The target is a helix-turn-helix protein from Evansella.

Target sequence: MNTKPVLNFSLGKIIRLRRVSKGMKQETLAELADIDVSYISEIETGKRNPTYNVLYHLARALDTYPSEISKEVELDVYDKLEKHS

Starting nanobody, numbered sequentially along the chain: QVQLQESGGGLVQAGGSLRLSCAASGRPISRLTMGWFRQAPGKEREFVAAISGNTGNTYDADSVKGRFAISRDNAKNTVYLQMNSLKPEDTAVYYCAAEETRRGYVPPDRWDYWGQGTQVTVSS

The predicted pose of the binder on its target:
């Protein structure tokens, strides 16, 4: 069950854009992060919420930190979140 | 429903500059991720740059970082690619592409809308 679909789609987009910016195929990112390529595909399409450990390995493979990715996600979804009434 | 039309391609000397434009219609680019790709003869299409519609954050391929800059004008619904310090290896057909923010499966290299492409040729 997806608990935060807006967050998952934003996270997947940001991981994908960072990966393609480095010229990596999904298979290359999977190898560097020691994760199945199907898991990468599910994360990038927003179908799967990665654990923190998986996010950590992804961030290291992308030469960044989980905190940087999380900050990008927060900025990306800020305007998409419902406002307080 | 989204239509993309590139312009600004042409022949340019090495070391020169060129600015590509991509006019979008059908939806505001502020709701799309806009990007540029290129394809040289005999090679796979490669990512060049993208700009997130929501934040305006940019992503540049390592191969063009520092030389190319993606930007946009939301009022004109147009995305630009400023290309500086051009090299012969930048010769390619450049494509504008757009991706909707979606819920559900999106294949890794799938973008929803594509332009017809504009040729950039860099001579030595």
């Amino acid at each position: 069950m997806n608990t935060k679909p807006v967050l998952n789609f934003s996270l997947g987009k940001i991981i994908r854009l960072r990966r393609v910016s480095k010229g990596m195929k999904q298979e290359t990112l999977a190898e560097l992060a020691d994760i199945d390529v199907s898991y990468i595909s599910e994360i990038e399409t927003g179908k799967r919420n990665p654990t923190y450990n998986v996010l950590y390995h992804l961030a290291r493979a992308l030469d960044t930190y989980p905190s940087e990715i999380s900050k990008e996600v927060e900025l990306d979804v800020y305007d998409k979140l419902e406002k307080h009434s | 429903q989204v239509q993309l039309q590139e312009s600004g391609g042409g022949l340019v000397q090495a070391g020169g500059s060129l600015r590509l434009s991509c006019a979008a219609s059908g939806r505001p680019i502020s709701r799309l991720t806009m990007g540029w790709f290129r394809q040289a003869p005999g090679k796979e299409r490669e990512f060049v740059a993208a700009i997130s519609g929501n934040t305006g954050n940019t992503y540049d391929a390592d191969s063009v970082k520092g030389r190319f800059a993606i930007s946009r004008d939301n009022a004109k619904n147009t995305v630009y690619l400023q290309m500086n310090s051009l090299k012969p290896e930048d010769t390619a057909v450049y494509y504008c592409a757009a991706e909707e923010t979606r819920r559900g499966y999106v294949p890794p290299d799938r973008w929803d809308y594509w332009g017809q492409g504009t040729q950039v040729t860099v001579s030595s």

All structures and binding changes here are a computational model's predictions, not experimental observations.

## Trial 1: positions 54 and 106

The binder's Asn54 (CDR2) hydrogen-bonds to the backbone of target Asp76, and its Val106 (CDR3) grazes target Thr45. Is p.Asn54Ile/p.Val106Leu predicted to bind worse than the parent sequence, here the starting nanobody?

Result: Yes, far worse, with no reliable placement on the target. Branched, greasy isoleucine may suit Asp76 poorly, though either swap could be responsible.

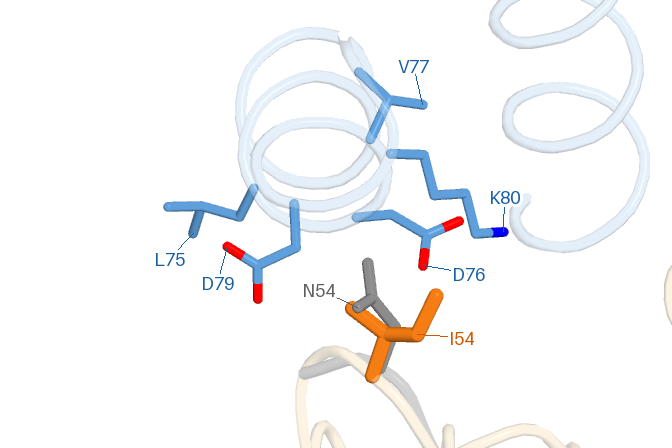
p.Asn54Ile overlaid on the parent pose near target Asp76, with the old side chain gray, the new one orange and target residues blue. These views use one predicted model apiece and draw its polar contacts as dashes; the text counts only contacts that most of the models share.

## Trial 2: position 52

The binder's Ser52 (CDR2) brushes target Lys13 and Asp76. Does p.Ser52Asn bind less well in the model?

Result: No, it is predicted to bind better and becomes the parent sequence. Asn52 hydrogen-bonds to target Asp76, probably because its amide reaches further than serine's hydroxyl.

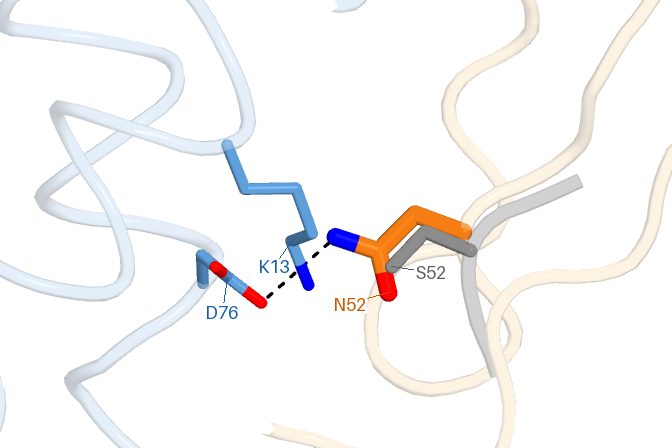
p.Ser52Asn with target Lys13 and Asp76.

## Trial 3: position 99

The binder's Glu99 (CDR3) forms a salt bridge with target Arg16. Would ordering p.Glu99Ile be expected to give a better binder?

Result: No, a far worse one, which the model cannot place confidently. In this parent sequence, the acid may be needed to offset nearby positive charges.

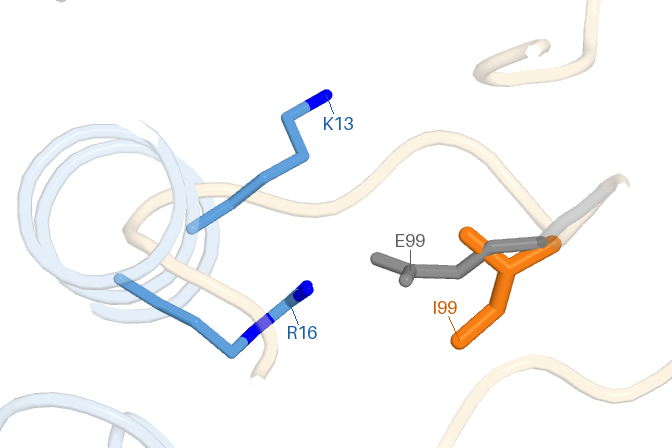
p.Glu99Ile overlaid on the parent pose near target Lys13 and Arg16.

## Trial 4: positions 33 and 59

The binder's Thr33 (CDR1) grazes target Lys13 and Leu17. Its Tyr59 (CDR2) rests against target Leu17 and Arg18 and hydrogen-bonds to Glu72. Does p.Thr33Val/p.Tyr59Ile leave predicted affinity intact?

Result: No, it drops sharply, and no dependable pose emerges. Losing the aromatic ring or either hydroxyl could explain this.

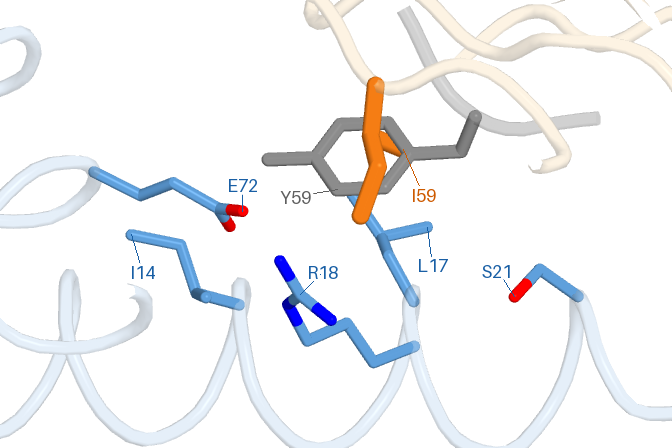
p.Tyr59Ile with target Leu17, Arg18 and Glu72.

## Trial 5: positions 55, 59, 101 and 103

The binder's Thr55 (CDR2) lies against target Leu75 and Asp76, and its Tyr59 meets target Leu17, Arg18 and Glu72. In CDR3, Thr101 has no stable partner and Arg103 brushes target Phe9. What is the predicted binding consequence of p.Thr55Tyr/p.Tyr59Leu/p.Thr101Gln/p.Arg103Gln?

Result: Greatly reduced binding, with an uncertain pose. Removing Tyr59 is again a suspect, although the other swaps confound it.

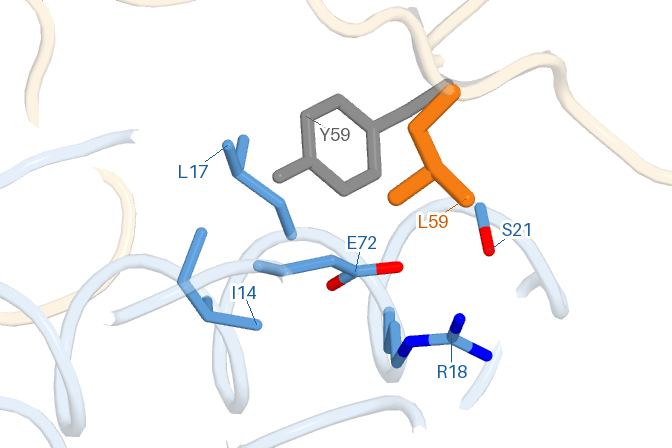
p.Tyr59Leu with target Leu17, Arg18 and Glu72.

## Trial 6: positions 33, 54, 101 and 102

The binder's Asn54 hydrogen-bonds to target Asp76, its Thr33 skims target Lys13 and Leu17, and its Arg102 (CDR3) skims target Phe9. Its Thr101 lacks a steady contact. What is the expected affinity change for p.Thr33Glu/p.Asn54Arg/p.Thr101Ile/p.Arg102Val?

Result: A large decrease, without a credible pose. The new charges look complementary to target Lys13 and Asp76, but the longer side chains may not fit.

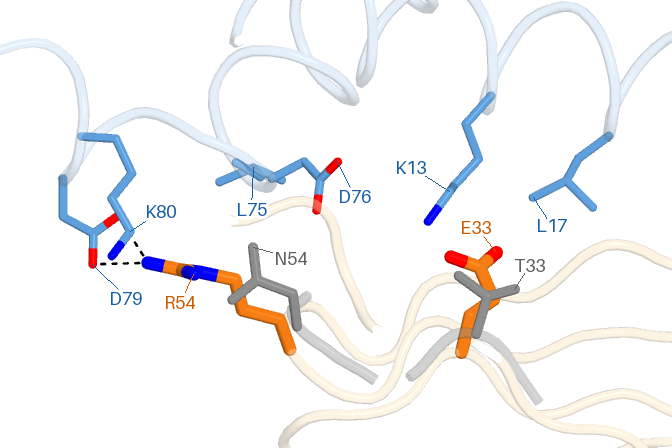
p.Asn54Arg and p.Thr33Glu with target Lys13, Leu17 and Asp76.

## Trial 7: positions 99 and 108

The binder's Glu99 pairs with target Arg16, and its Pro108 (CDR3) leans on target Gln26. Is p.Glu99Ser/p.Pro108Asp predicted to bind worse than the parent sequence?

Result: Yes, far worse. The pose shifts and Ser99 finds no lasting partner. Asp108 gains a salt bridge to target Arg19, and binder Thr33 settles against target Leu17, but these apparently cannot replace the original pairing or proline's rigidity.

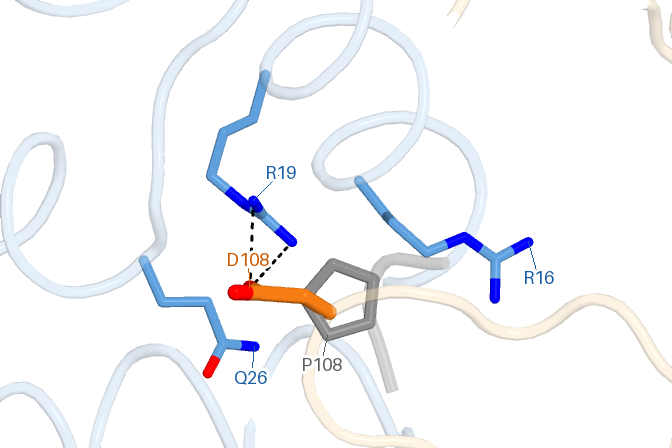
p.Pro108Asp with target Arg16, Arg19 and Gln26.

## Trial 8: positions 102 and 108

The binder's Arg102 grazes target Phe9, while its Pro108 contacts target Gln26. Does p.Arg102Gly/p.Pro108Ile bind less well in the model?

Result: Yes, less well. The binder moves, and neither new residue holds a contact. Adding glycine while removing proline may loosen CDR3.

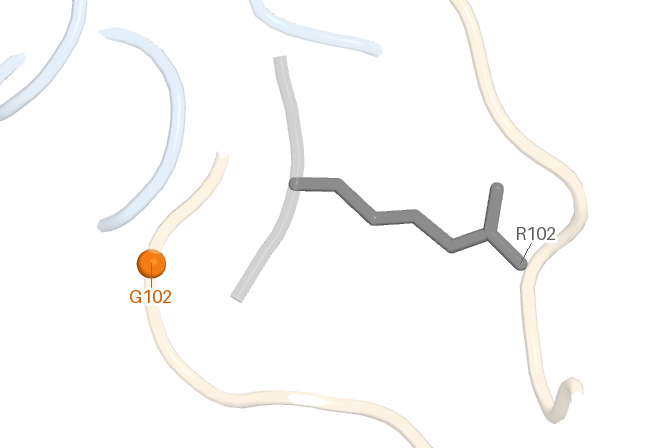
p.Arg102Gly, with the old binder overlaid on the new pose and no target residue close enough to draw.

## Trial 9: positions 54 and 55

The binder's Asn54 hydrogen-bonds to target Asp76, and its Thr55 sits against target Leu75 and Asp76. Would ordering p.Asn54Met/p.Thr55Ser be expected to give a better binder?

Result: No, a worse one. Met54 lies against target Asp76 and Lys80 without hydrogen bonding, and Ser55 keeps only Leu75. Binder Thr33 gains a hydrogen bond to target Lys13, seemingly too little to offset the poorer fit around Asp76.

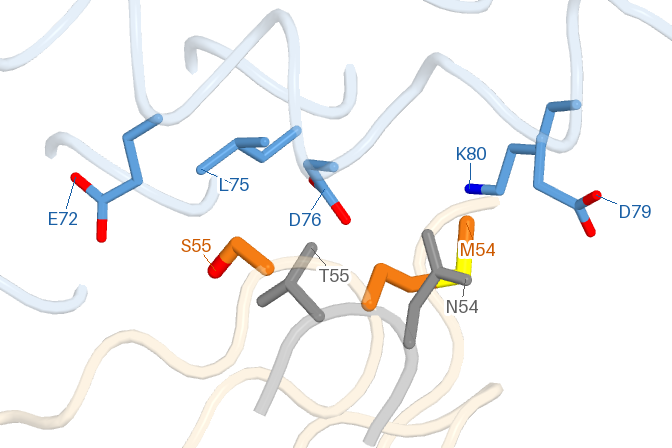
p.Asn54Met/p.Thr55Ser with target Leu75, Asp76 and Lys80.

## Trial 10: position 52

The binder's Asn52 hydrogen-bonds to target Asp76. Does p.Asn52Glu leave predicted affinity intact?

Result: No, it falls steeply, and the placement becomes unreliable. Glutamate probably repels Asp76 and cannot donate the hydrogen bond.

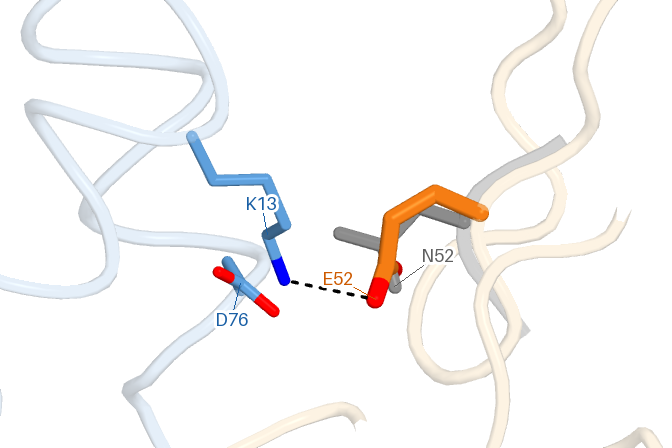
p.Asn52Glu with target Lys13 and Asp76.

## Trial 11: position 59

The binder's Tyr59 covers target Leu17 and Arg18 and hydrogen-bonds to Glu72. What is the predicted binding consequence of p.Tyr59Arg?

Result: Greatly reduced binding, with no trustworthy pose. This lone swap shows that the position matters. Together with the isoleucine and leucine variants, it suggests that the flat ring fits especially well.

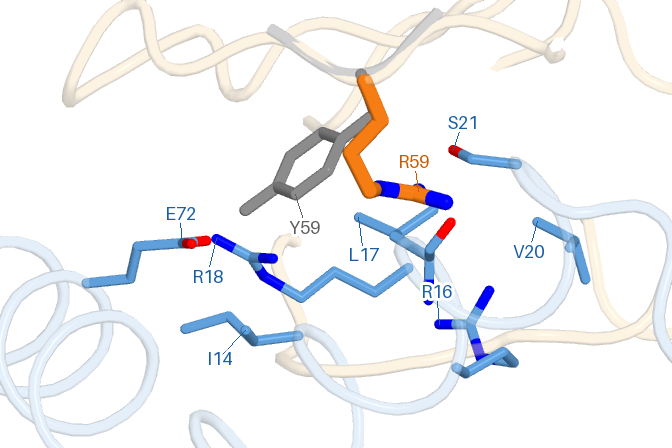
p.Tyr59Arg overlaid on the parent pose near target Leu17, Arg18 and Glu72.

## Trial 12: positions 54 and 106

The binder's Asn54 hydrogen-bonds to both the backbone and side chain of target Asp76, and its Val106 skims target Thr45. What is the expected affinity change for p.Asn54Val/p.Val106Ile?

Result: A decrease. Val54 merely rests on Asp76, while Ile106 still only skims Thr45. A nonpolar group beside the acid is the likelier cause.

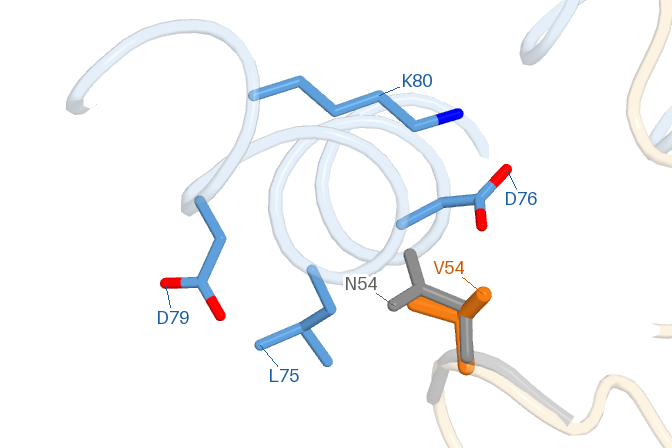
p.Asn54Val with target Leu75, Asp76 and Lys80.

## Trial 13: position 105

The binder's Tyr105 (CDR3) lies against target Thr45. Is p.Tyr105Phe predicted to bind worse than the parent sequence?

Result: No, it is about equivalent and is not kept. Phe105 contacts target Thr45 and Lys47, suggesting that the hydroxyl is dispensable.

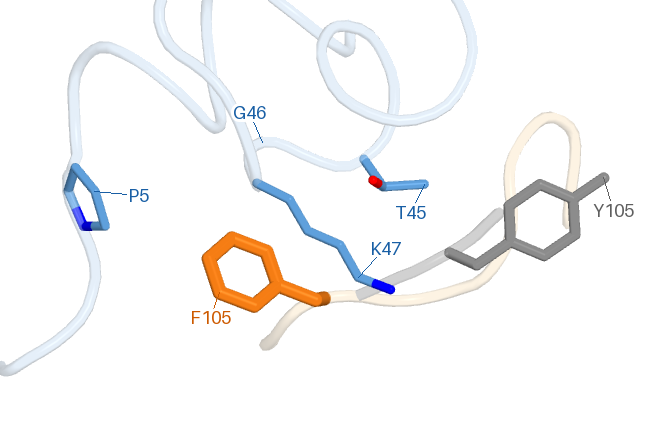
p.Tyr105Phe, with the old binder overlaid on the new pose, near target Thr45, Gly46 and Lys47.

## Trial 14: position 52

The binder's Asn52 donates a hydrogen bond to target Asp76. Does p.Asn52Gln bind less well in the model?

Result: Yes, less well. Gln52 only brushes target Lys13, Ile14, Leu17 and Asp76. Its extra methylene probably carries the amide out of bonding position.

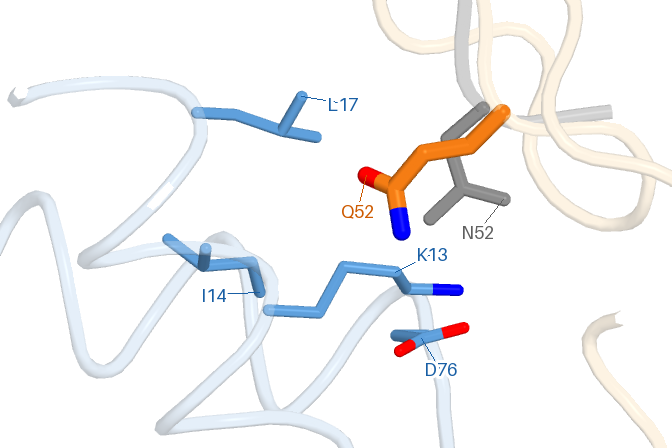
p.Asn52Gln with target Lys13, Ile14, Leu17 and Asp76.

## Trial 15: positions 57, 101, 103 and 106

The binder's Asn57 (CDR2), Arg103 and Val106 lightly touch target Glu72, Phe9 and Thr45, respectively, and its Thr101 has no regular partner. Would ordering p.Asn57Arg/p.Thr101Ser/p.Arg103Gln/p.Val106Ala be expected to give a better binder?

Result: Yes, and all four swaps enter the parent sequence. Arg57 lies along target Glu72 and forms a salt bridge with it, despite the positive target Arg18 nearby. Ser101 grazes target Lys13, Gln103 still grazes Phe9, and Ala106 has no steady contact. The salt bridge is a plausible reason, but no swap is tested alone.

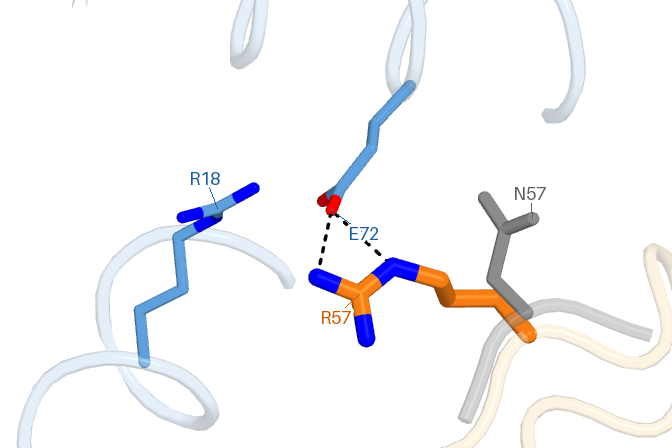
p.Asn57Arg with target Arg18 and Glu72.

## Trial 16: positions 55 and 110

The binder's Thr55 contacts target Leu75 and Asp76, and its Arg110 (CDR3) sits near the like-charged target Arg16. Does p.Thr55Pro/p.Arg110Ser leave predicted affinity intact?

Result: No, it drops. Ser110 hydrogen-bonds to target Arg16, and binder Thr33, Ser101 and Arg102 gain contacts with target Lys13, Lys80 and Phe9, respectively. However, Pro55 keeps only Leu75, binder Asn54 loses its bonds to Asp76, and binder Pro108 leaves target Thr45. Proline may distort CDR2, masking any relief from repulsion.

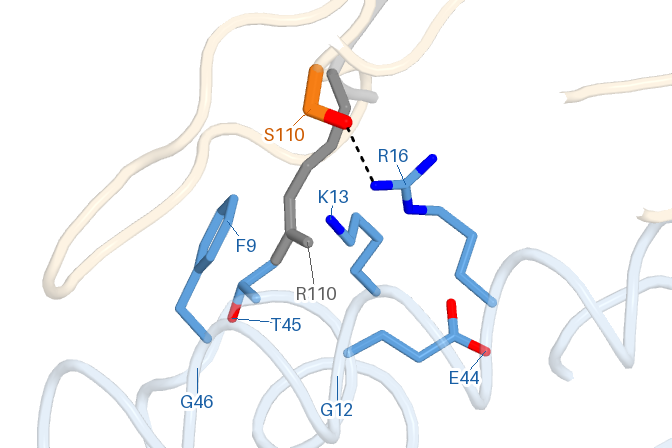
p.Arg110Ser with target Lys13, Arg16 and Thr45.

## Trial 17: positions 52, 54, 57 and 111

The binder's Asn52 and Asn54 hydrogen-bond to target Asp76, its Arg57 pairs with target Glu72, and its Trp111 (CDR3) brushes target Arg16 and Leu17. What is the predicted binding consequence of p.Asn52Ser/p.Asn54Ile/p.Arg57Asn/p.Trp111Tyr?

Result: Greatly reduced binding, with no convincing pose. Removing several of CDR2's polar links to the target's acids at once is the likely cause.

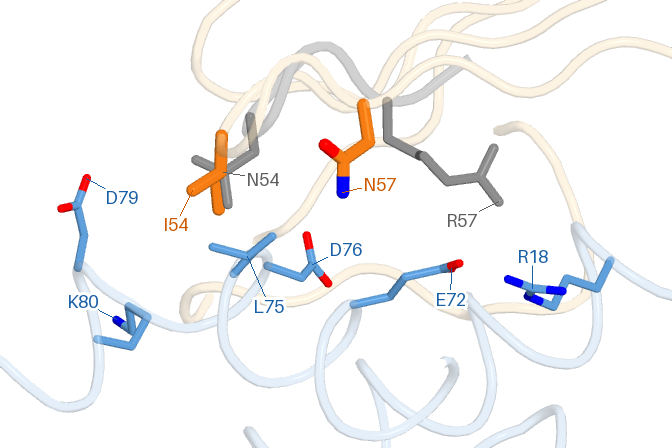
p.Asn54Ile and p.Arg57Asn with target Arg18, Glu72 and Asp76.

## Trial 18: positions 99 and 110

The binder's Glu99 and Arg110 both lie near target Arg16, the first forming a salt bridge and the second bringing a like charge. What is the expected affinity change for p.Glu99Ile/p.Arg110Gly?

Result: An increase, and both swaps join the parent sequence. Ile99 nestles against target Phe9 and Lys13, while Gly110 grazes Arg16. Binder Thr33 gains a hydrogen bond to target Lys13, and binder framework residues Glu44 and Phe47 gain a salt bridge to target Lys25 and packing against Leu17, respectively. Binder Asn54 loses its bond to the target Asp76 backbone, Tyr59 its contact with target Arg18, and Asp62 its salt bridge to target Lys22.

Alone, p.Glu99Ile fares far worse in trial 3. Removing Arg110 may make the acid unnecessary, though the parent sequence has also changed since then.

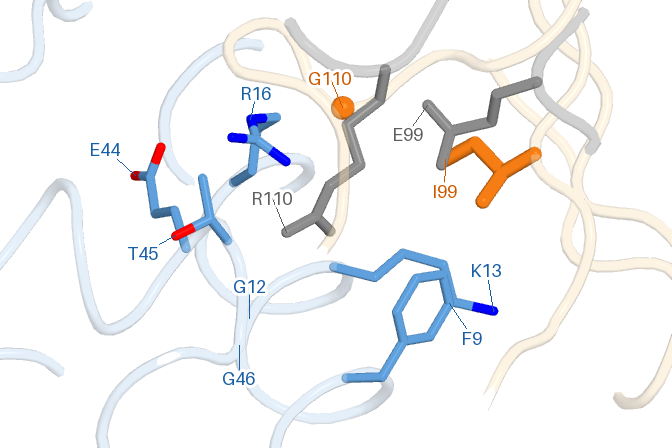
p.Glu99Ile/p.Arg110Gly with target Phe9, Lys13 and Arg16.

## Trial 19: position 54

The binder's Asn54 now hydrogen-bonds only to the side chain of target Asp76. Is p.Asn54Ser predicted to bind worse than the parent sequence?

Result: No, it is about equivalent and is not kept. Ser54 just brushes Asp76, so a small polar residue appears sufficient here even without the bond.

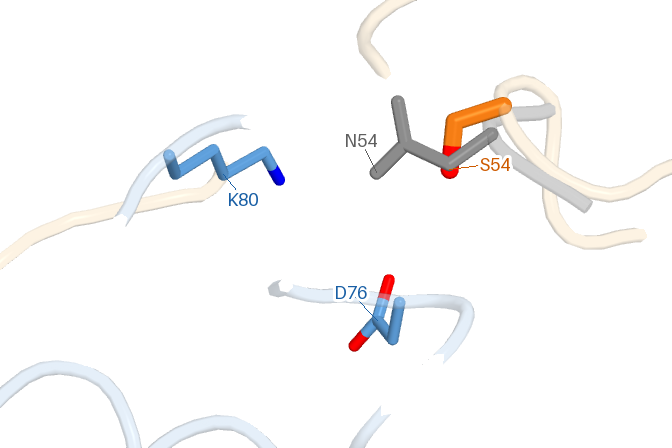
p.Asn54Ser with target Asp76 and Lys80.

## What this target wants

The best design comes from trial 18 and carries p.Ser52Asn/p.Asn57Arg/p.Glu99Ile/p.Thr101Ser/p.Arg103Gln/p.Val106Ala/p.Arg110Gly. It is predicted to bind far better than the starting nanobody, with a confidently modelled interface.

Final sequence: QVQLQESGGGLVQAGGSLRLSCAASGRPISRLTMGWFRQAPGKEREFVAAINGNTGRTYDADSVKGRFAISRDNAKNTVYLQMNSLKPEDTAVYYCAAIESRQGYAPPDGWDYWGQGTQVTVSS

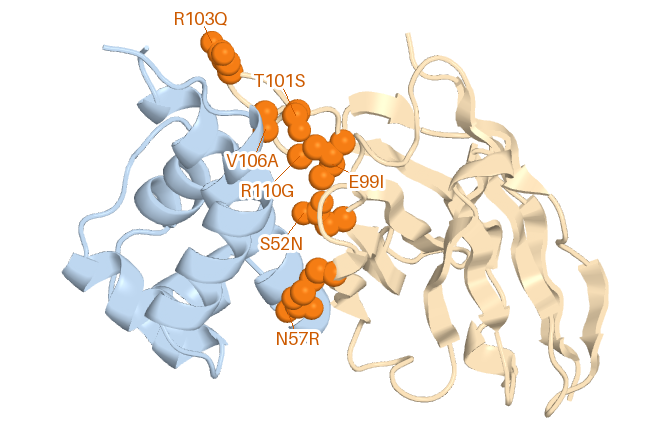
The final complex, with the target pale blue, the binder pale orange and side chains that differ from the start as orange spheres.

In CDR2, the predictions favor partners for the target's helical acids: Asn52 and a small polar residue at 54 facing Asp76, and Arg57 facing Glu72. They also favor keeping binder Thr55 against target Leu75 and Asp76.

Binder Tyr59, Phe47 and Trp111 cover target Leu17, while binder Thr33, Glu44 and Asp62 make polar links to target Lys13, Lys25 and Ser21. Of these, only Tyr59 is tested alone.

In CDR3, the predictions favor hydrophobic Ile99 against target Phe9 and Lys13 when accompanied by Gly110, with backbone hydrogen bonds from binder Pro108 and Asp109 to target Arg16. Binder Ala106 meets target Phe9 and Thr45, and either tyrosine or phenylalanine serves at 105.

The predictions argue against an acid or a longer amide at binder position 52, replacing Tyr59, and removing Glu99 while Arg110 remains. Less certainly, because the swaps come in groups, they disfavor greasy or bulky residues at 54 and replacing Thr55 or Pro108.